# Side-chain swaps in an antibody Fv modeled against an Ltp family lipoprotein

The target was an Ltp family lipoprotein from the Terrabacteria group, possibly a single domain of it.

Target sequence: MRSQLVSFEKYSQEASDYAVDNAGIDYNKQALEKAKQYQDTLAMSPDAIRDQLVNFDKFTQEEADYAVANLK

Starting Fv, with its heavy chain (HC) and light chain (LC) each numbered sequentially: VH: EVQLQQSGAELVKPGASVKLSCTASGFTITDYVIHWVKQRPEQGLEWIGRINPRNGLTRYDPKFQGKATITADTSSNSAYLQVSSLTSEDTAVYYCARLSRDGTSLDYWGQGTSVTVSS VL: DIQMTQTTSSLSASLGDRVTISCRASQDIGGYVNWYQQKPDGTVKLLIYYANKLQSGVPSRFSGSGSGTDYSLTISNLEQEDVATYFCQQITLESDTFGGGTKLEIK

Predicted complex (target, then binder):
């Protein structure tokens, strides 16, 4: 996920650096959206969701912690 | 004791529909996701789809889209699988199974319901 | 879609043997693989979840291992009651995929 985006943005180096930071590529938000999907479709507990985000989806621990902290 | 009790064997004609039931005891069905799995004679296990009875959300394997319909009734603590437009390829044993709370495995299975489609 | 491949469709072994059944995922699944036993009467039970965790009530002669794309189920000290078909499986948000199964017979 993350590495594919960075490779794609090599087309315009200056714009790609700015675009990543300012285009709203927010891995915390992406982790949260995925966490909501796990909760709604698989009825997973917050602890299980945190583990899945890191071990399967390859988010960082911080991104997974953010996502779980912001589940309703 | 956690159990999933499935309805009895069905002998049905091509072109008809069948509705199979899966009743939970020892747990409340709205706390878990229920999966349905098909097994044709001498074949492997084939995932059909799942339902979260709490919110009604379903997902199907594309192969079963339009063929299978999964529903739940919270008042009877049951999930259902309807298979429509039956052909000989629908002759199979159909299992329901419960998704674990950690979302990773099917920890309890029903006994299976045999459906035979014959002219 | 994630494919789960069990290349060995049937396997014959003797009582007391150590048997290993393999499963390969088409992509890294982070250890999220399960193993099920289907007895000849059709009864299906979970044996192993998350690659190597033993389900409650399952004899300790069953074990799981692996990481990334390659996983295996090992049965040590094979017993007659272990005659069954063994399936690996993974579950994602998008799909649920079983391996083709490995039928174990005792000669």
């Amino acid at each position: 996920m993350r590495s594919q985006l960075v490779s794609f943005e090599k087309y315009s180096q200056e714009a790609s650096d700015y675009a990543v930071d300012n285009a709203g590529i927010d891995y915390n938000k992406q982790a949260l959206e995925k966490a909501k999907q796990y909760q709604d479709t698989l009825a997973m507990s917050p602890d299980a969701i945190r583990d899945q985000l890191v071990n399967f989806d390859k988010f960082t621990q911080e991104e997974a912690d953010y996502a779980v902290a912001n589940l309703k | 004791e956690v159990q999933l009790q499935q309805s009895g064997a069905e002998l049905v004609k091509p072109g008809a529909s069948v509705k199979l039931s899966c009743t939970a005891s020892g747990f409340t069905i709205t706390d878990y996701v229920i999966h349905w799995v098909k097994q044709r004679p001498e074949q492997g296990l084939e995932w059909i789809g799942r339902i979260n009875p709490r919110n009604g959300l379903t997902r199907y394997d594309p192969k079963f889209q339009g063929k299978a319909t999964i529903t739940a009734d919270t008042s009877s603590n049951s999930a259902y699988l309807q298979v429509s437009s039956l052909t000989s390829e629908d002759t199979a044993v159909y299992y329901c199974a419960r998704l674990s709370r950690d979302g990773t495995s099917l920890d309890y299975w029903g006994q299976g319901t045999s459906v035979t489609v014959s002219s | 879609d994630i494919q789960m491949t069990q290349t060995t469709s049937s396997l014959s072994a003797s009582l007391g043997d150590r048997v290993t059944i393999s499963c390969r995922a088409s992509q890294d699944i982070g250890g999220y693989v399960n193993w099920y036993q289907q007895k000849p009467d059709g009864t299906v039970k979970l044996l192993i979840y998350y690659a190597n965790k033993l389900q409650s009530g399952v004899p300790s002669r069953f074990s799981g291992s692996g990481s990334g794309t390659d996983y295996s189920l090992t049965i040590s000290n094979l017993e007659q009651e272990d005659v069954a078909t063994y399936f690996c499986q993974q579950i994602t948000l998008e799909s649920d995929t079983f391996g083709g199964g490995t039928k174990l017979e005792i000669k």

All structures and effects on binding described here were computed, and none has been tested by experiment.

## Heavy-chain loops and the target surface around L42

Making the swaps HC V33A/R101Q in the starting design left predicted binding where it was. HC V33, in CDR-H1, had packed against target L42, and the smaller alanine still reached it. HC R101, in CDR-H3, had formed a hydrogen bond to the backbone of target A43, along with a main-chain hydrogen bond with target S45. Glutamine lost the link to A43 but kept the one to S45, which does not require a particular side chain. The A43 bond therefore appeared dispensable in this pairing. The starting design remained the template, the best design so far and the basis for the next variant.

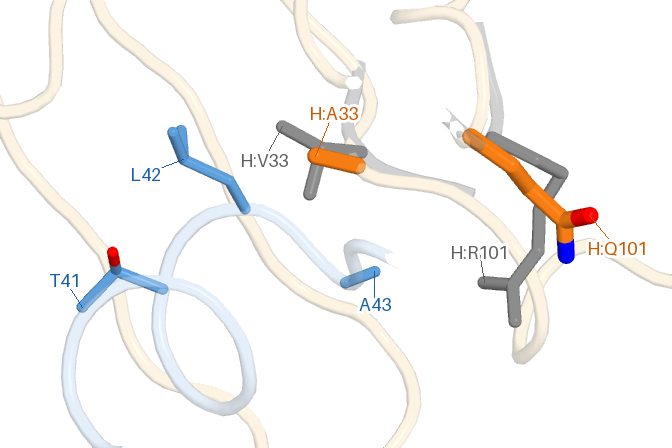
HC V33A/R101Q near target T41, L42 and A43, with old side chains in gray, new ones in orange and target residues in blue. Here and below, any dashes link polar atoms that lie close in one sampled model; some don't hold up in repeat predictions, and the text doesn't count them.

The HC R54K variant was set against the template, and its predicted binding was indistinguishable. Neither arginine nor lysine at this CDR-H2 position made a persistent contact with the target. The swap also preserved the positive charge, so the target probably encountered much the same surface. It was not retained.

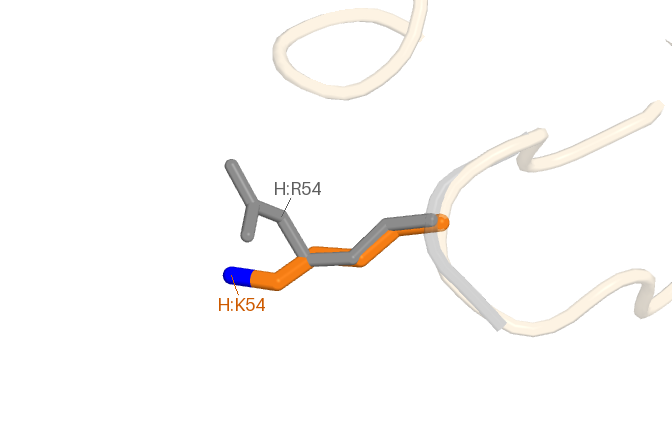
HC R54K, with no target residue near enough to be drawn.

HC D102S looked like an improvement in predicted binding. The aspartate, in CDR-H3, had only grazed target M44 and A48, and serine lay just as lightly against target S45 and A48. No new bond accounted for the gain. One possible reason was that a carboxylate beside uncharged residues gives up some of its surrounding water without finding a partner, a cost that is lower for a small, neutral hydroxyl. This variant became the template.

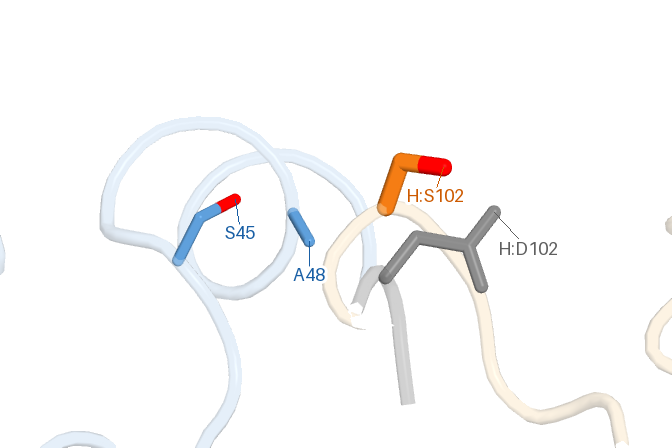
HC D102S beside target S45 and A48.

## Light-chain contacts and their heavy-chain neighbors

For HC V33F/LC L93T, the predicted verdict on binding was strongly unfavorable. In the template, HC V33 rested on target L42 and A43, while LC L93, in CDR-L3, lay across target Q37, Y38, T41 and L42. The variant could not be placed on the target with confidence, so its contacts were unknown. Phenylalanine may have crowded a site that fitted valine, and the shorter, more polar threonine may have covered too little of the leucine's patch. Either or both could have been responsible, and neither was kept.

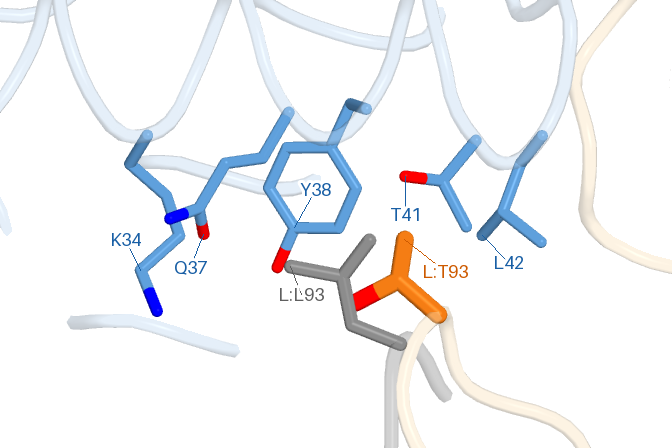
LC L93T, with the variant overlaid on the earlier design's pose, near target K34, Q37, Y38, T41 and L42.

When the binder carried LC Y50T, its predicted affinity fell. The CDR-L2 tyrosine had formed a hydrogen bond to target N55, whereas threonine made no lasting contact. Both side chains bear a hydroxyl, but threonine holds it close to the backbone, which suggested that reach mattered here. The contact between HC V33 and target A43 also disappeared. The template kept its tyrosine.

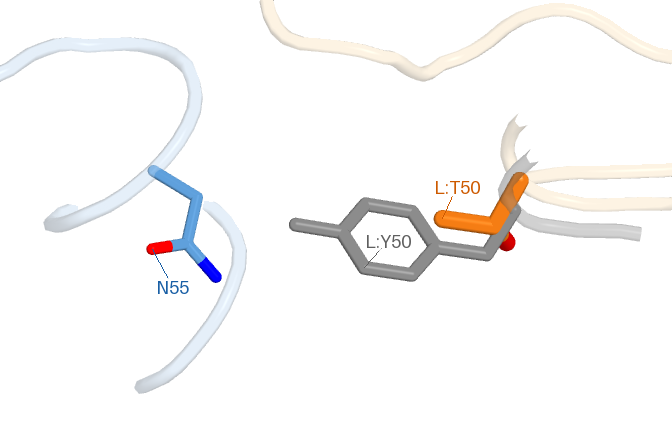
LC Y50T and target N55.

Introducing HC D31S/LC D28S produced no clear change in predicted binding. In CDR-H1, HC position 31 brushed target A43 as either aspartate or serine. In CDR-L1, LC D28 had been in marginal contact with target F56, which serine lost, and LC T92 no longer packed on F56 either. The benefit seen at HC position 102 thus did not seem to extend to aspartate-to-serine swaps in general. The template was unchanged.

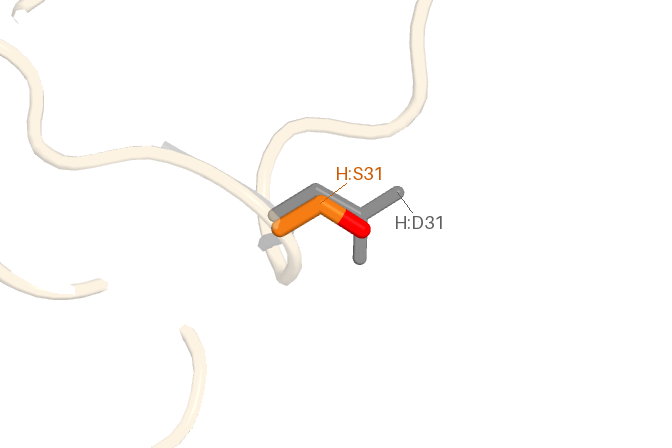
HC D31S, with no target residue within drawing range.

## CDR-H3, CDR-L3 and the target patch from Q37 to L42

Compared with the template, the HC L99Y variant was predicted to bind about equally well. Leucine at this CDR-H3 position had packed against target L42, and tyrosine did the same, while HC V33 lost its contact with target A43. The aromatic ring was accommodated but found no additional partner, so the extra bulk seemed to offer nothing. The swap was not carried forward.

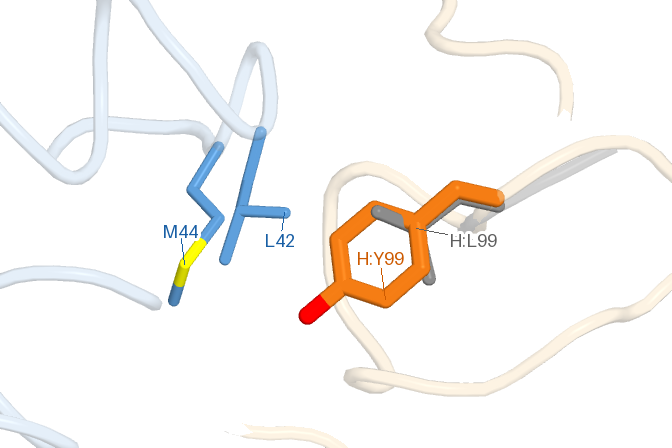
HC L99Y near target L42 and M44.

HC Y32W/LC L93W appeared to be a step backward in predicted affinity. HC position 32, in CDR-H1, made only glancing contact with target A43 before and after the swap. Tryptophan at LC position 93 covered the same target residues as leucine had, namely Q37, Y38, T41 and L42. The contacts therefore did not explain the decline. A rigid indole can meet the same neighbors while fitting them less well, but the loss could not be assigned to either tryptophan, and both were dropped.

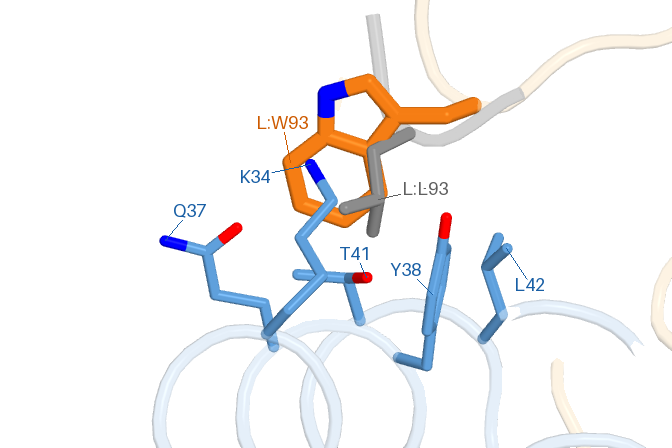
LC L93W against target K34, Q37, Y38, T41 and L42.

The computed binding verdict on HC R50S/LC L93Y was unfavorable. HC R50, in CDR-H2, had packed against target L42, as arginine's long side chain can despite its charge, and serine no longer reached the target. Tyrosine at LC position 93 kept target Q37, Y38 and T41 but also lost L42, and HC V33 came away from target A43. Thinner coverage of L42 from both chains was a plausible cause, although the two swaps were not separated. The template stayed as it was.

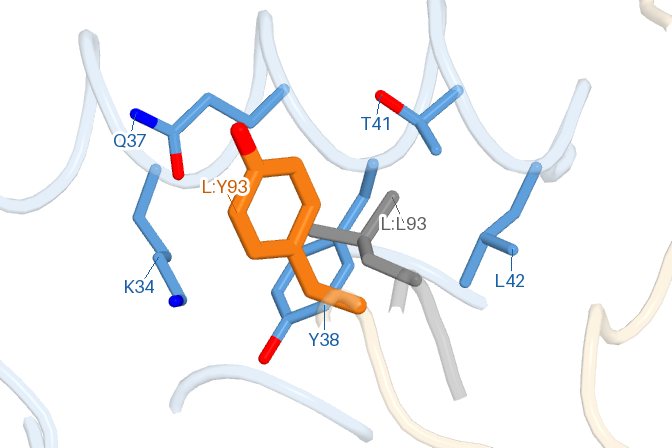
LC L93Y with target K34, Q37, Y38, T41 and L42.

With HC L99N in the binder, predicted affinity for the target rose. Asparagine only skimmed target L42, where leucine had packed against it. LC L93 also lost L42, and HC V33 lost target A43. The gains came elsewhere, as LC I2 and I29 settled against target F56 and LC D28 formed a salt bridge with target K58.

Since leucine and tyrosine had performed alike at this position, the smaller, polar residue may have let the Fv sit differently and bring the LC closer to F56. The result also showed that losing some packing on L42 was not always costly in the models. HC N99 joined HC S102 in the template.

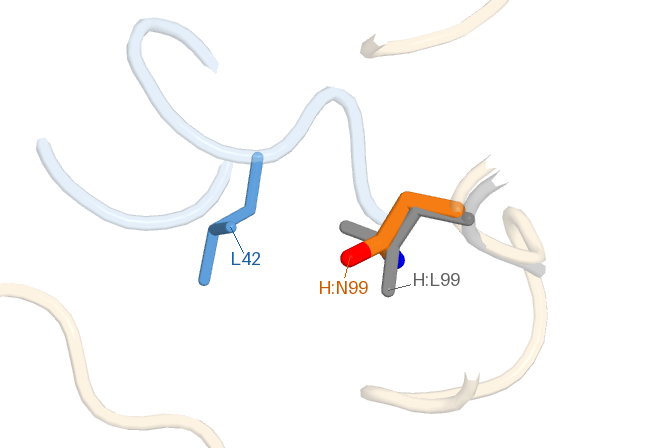
HC L99N next to target L42.

## The light chain at target F56 and L42

Adding LC G30A/D96V raised predicted binding. Glycine at LC position 30, in CDR-L1, had been at the edge of contact with target N55, whereas the alanine methyl group packed against target F56. LC position 96, in CDR-L3, had no steady contact as either aspartate or valine. The contacts of LC I2 and I29 with F56 were lost, as was the salt bridge between LC D28 and target K58, so these were evidently not required for a favorable prediction.

Alanine offered a nonpolar surface to the phenyl ring and may have stiffened the loop, while valine removed a charge and could have acted indirectly. Neither swap was examined alone, and both entered the template.

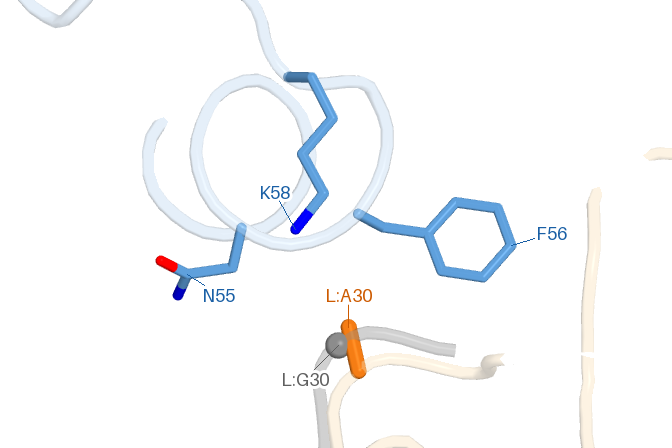
LC G30A near target N55, F56 and K58.

Set against this template, the LC Y32H variant was inferior in predicted binding. The CDR-L1 tyrosine had formed a hydrogen bond to the backbone of target D51 while packing on target Q52, N55 and F56. Histidine kept F56 and formed a hydrogen bond to Q52, but lost the D51 bond and the packing on Q52 and N55. LC A30 also left F56, although LC L93 regained target L42. The smaller imidazole probably could not cover this helical surface and reach its backbone at once. Tyrosine was retained.

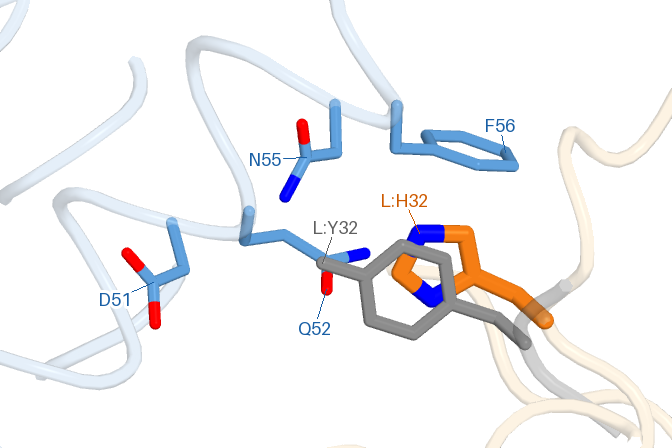
LC Y32H with target D51, Q52, N55 and F56.

In the models, LC I91F looked like a setback for binding. Isoleucine and phenylalanine at this CDR-L3 position both packed against target L42, and LC L93 regained contact with L42 in the variant. However, HC T104 lost its packing on target M44. The larger ring may have displaced neighboring parts of the interface, at a cost that extra contact with L42 did not repay. The swap was set aside.

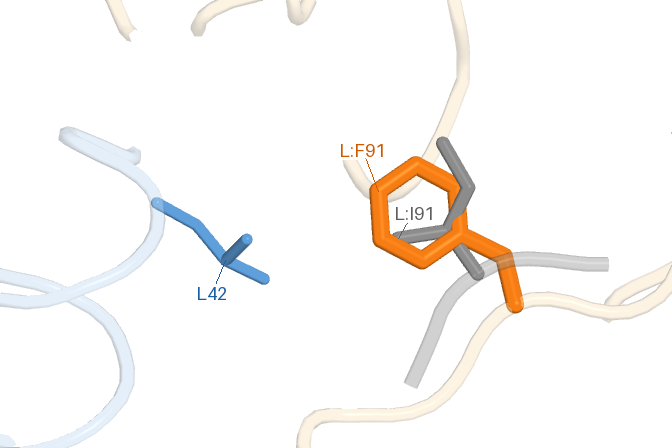
LC I91F against target L42.

## CDR-H1, CDR-L2 and CDR-L3

For HC V33A on its own, the predicted binding verdict was neutral. Alanine packed against target L42 as valine had, and HC N52 gained packing on target D40. Together with the earlier HC V33A/R101Q variant, this suggested that a small nonpolar side chain was sufficient here. With no advantage to alanine, the template kept valine.

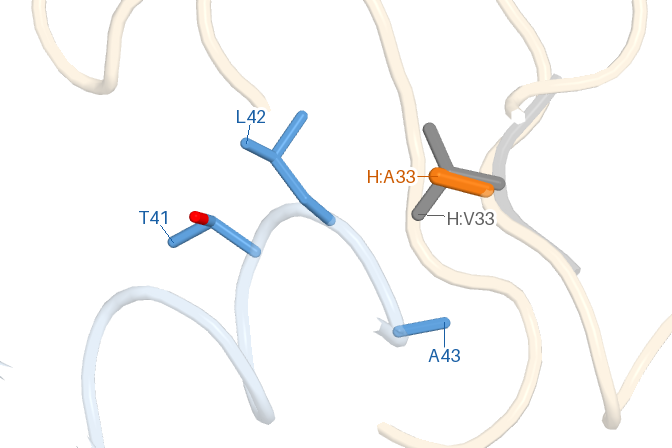
HC V33A near target T41, L42 and A43.

When the binder was given LC N52D, its expected affinity held steady. This CDR-L2 position had no sustained contact with the target in either form. The swap added a negative charge with little change in shape, apparently too far from the target to matter. It was not adopted.

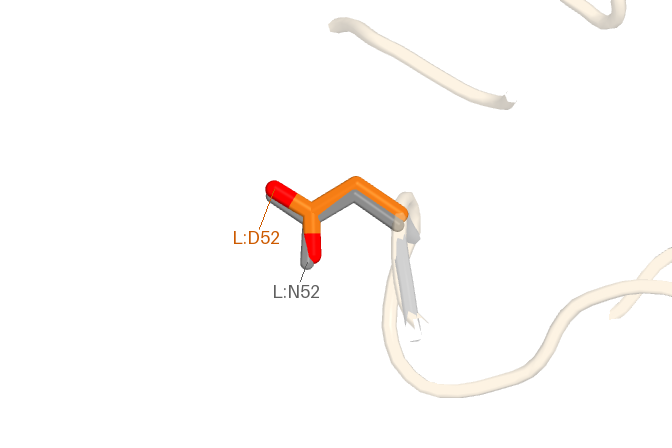
LC N52D, with no target residue close enough to appear.

Making the LC L93R swap lowered predicted binding. Leucine had packed on target Q37, Y38 and T41. Arginine kept Q37 and T41 and added a hydrogen bond to Q37, but it lost Y38 and brought its positive charge close to that of target K34. Elsewhere, HC R50 gained a hydrogen bond to the backbone of target T41, and LC I91 lost target L42. Charge repulsion and poorer nonpolar packing probably outweighed the new hydrogen bonds, and leucine stayed in the template.

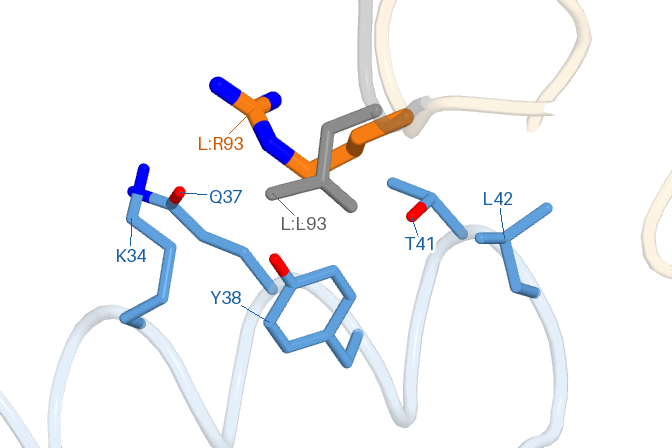
LC L93R with target K34, Q37, Y38, T41 and L42.

## The interface as a whole

The best design carried HC L99N/D102S and LC G30A/D96V. It was predicted to bind far better than the starting Fv, and its interface was modeled with confidence.

Best design: VH: EVQLQQSGAELVKPGASVKLSCTASGFTITDYVIHWVKQRPEQGLEWIGRINPRNGLTRYDPKFQGKATITADTSSNSAYLQVSSLTSEDTAVYYCARNSRSGTSLDYWGQGTSVTVSS VL: DIQMTQTTSSLSASLGDRVTISCRASQDIAGYVNWYQQKPDGTVKLLIYYANKLQSGVPSRFSGSGSGTDYSLTISNLEQEDVATYFCQQITLESVTFGGGTKLEIK

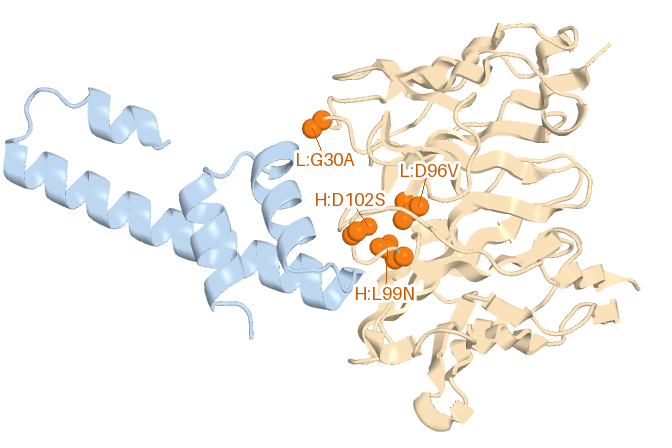
The whole final complex, with the target in pale blue, the binder in pale orange and side chains that differ from the start as orange spheres.

The predictions favored a binder that engaged two regions of this target. The first centered on target L42, contacted by HC V33, HC R50 and LC I91, with LC L93 on the adjoining Q37, Y38 and T41. Modest aliphatic side chains suited this region: valine or alanine at HC 33, isoleucine at LC 91 and leucine at LC 93. Every variant that replaced that leucine fared worse, although only arginine was tried alone. Alongside, HC N52, N55 and R101 formed hydrogen bonds to the target backbone at D40, A43 and S45, while HC L57 packed on target D40 and T41, and HC T104 on target M44. In CDR-H3, small, uncharged polar residues were preferred at HC 99 and 102.

The second region ran from target D51 to F56. Here the models favored tyrosines at LC 32 and 50, long enough to form hydrogen bonds to the D51 backbone and to N55, with LC A30 and T92 resting against F56. The predictions argued against shortening either tyrosine, placing a positive charge beside target K34, or adding aromatic bulk around target L42, which never improved a variant.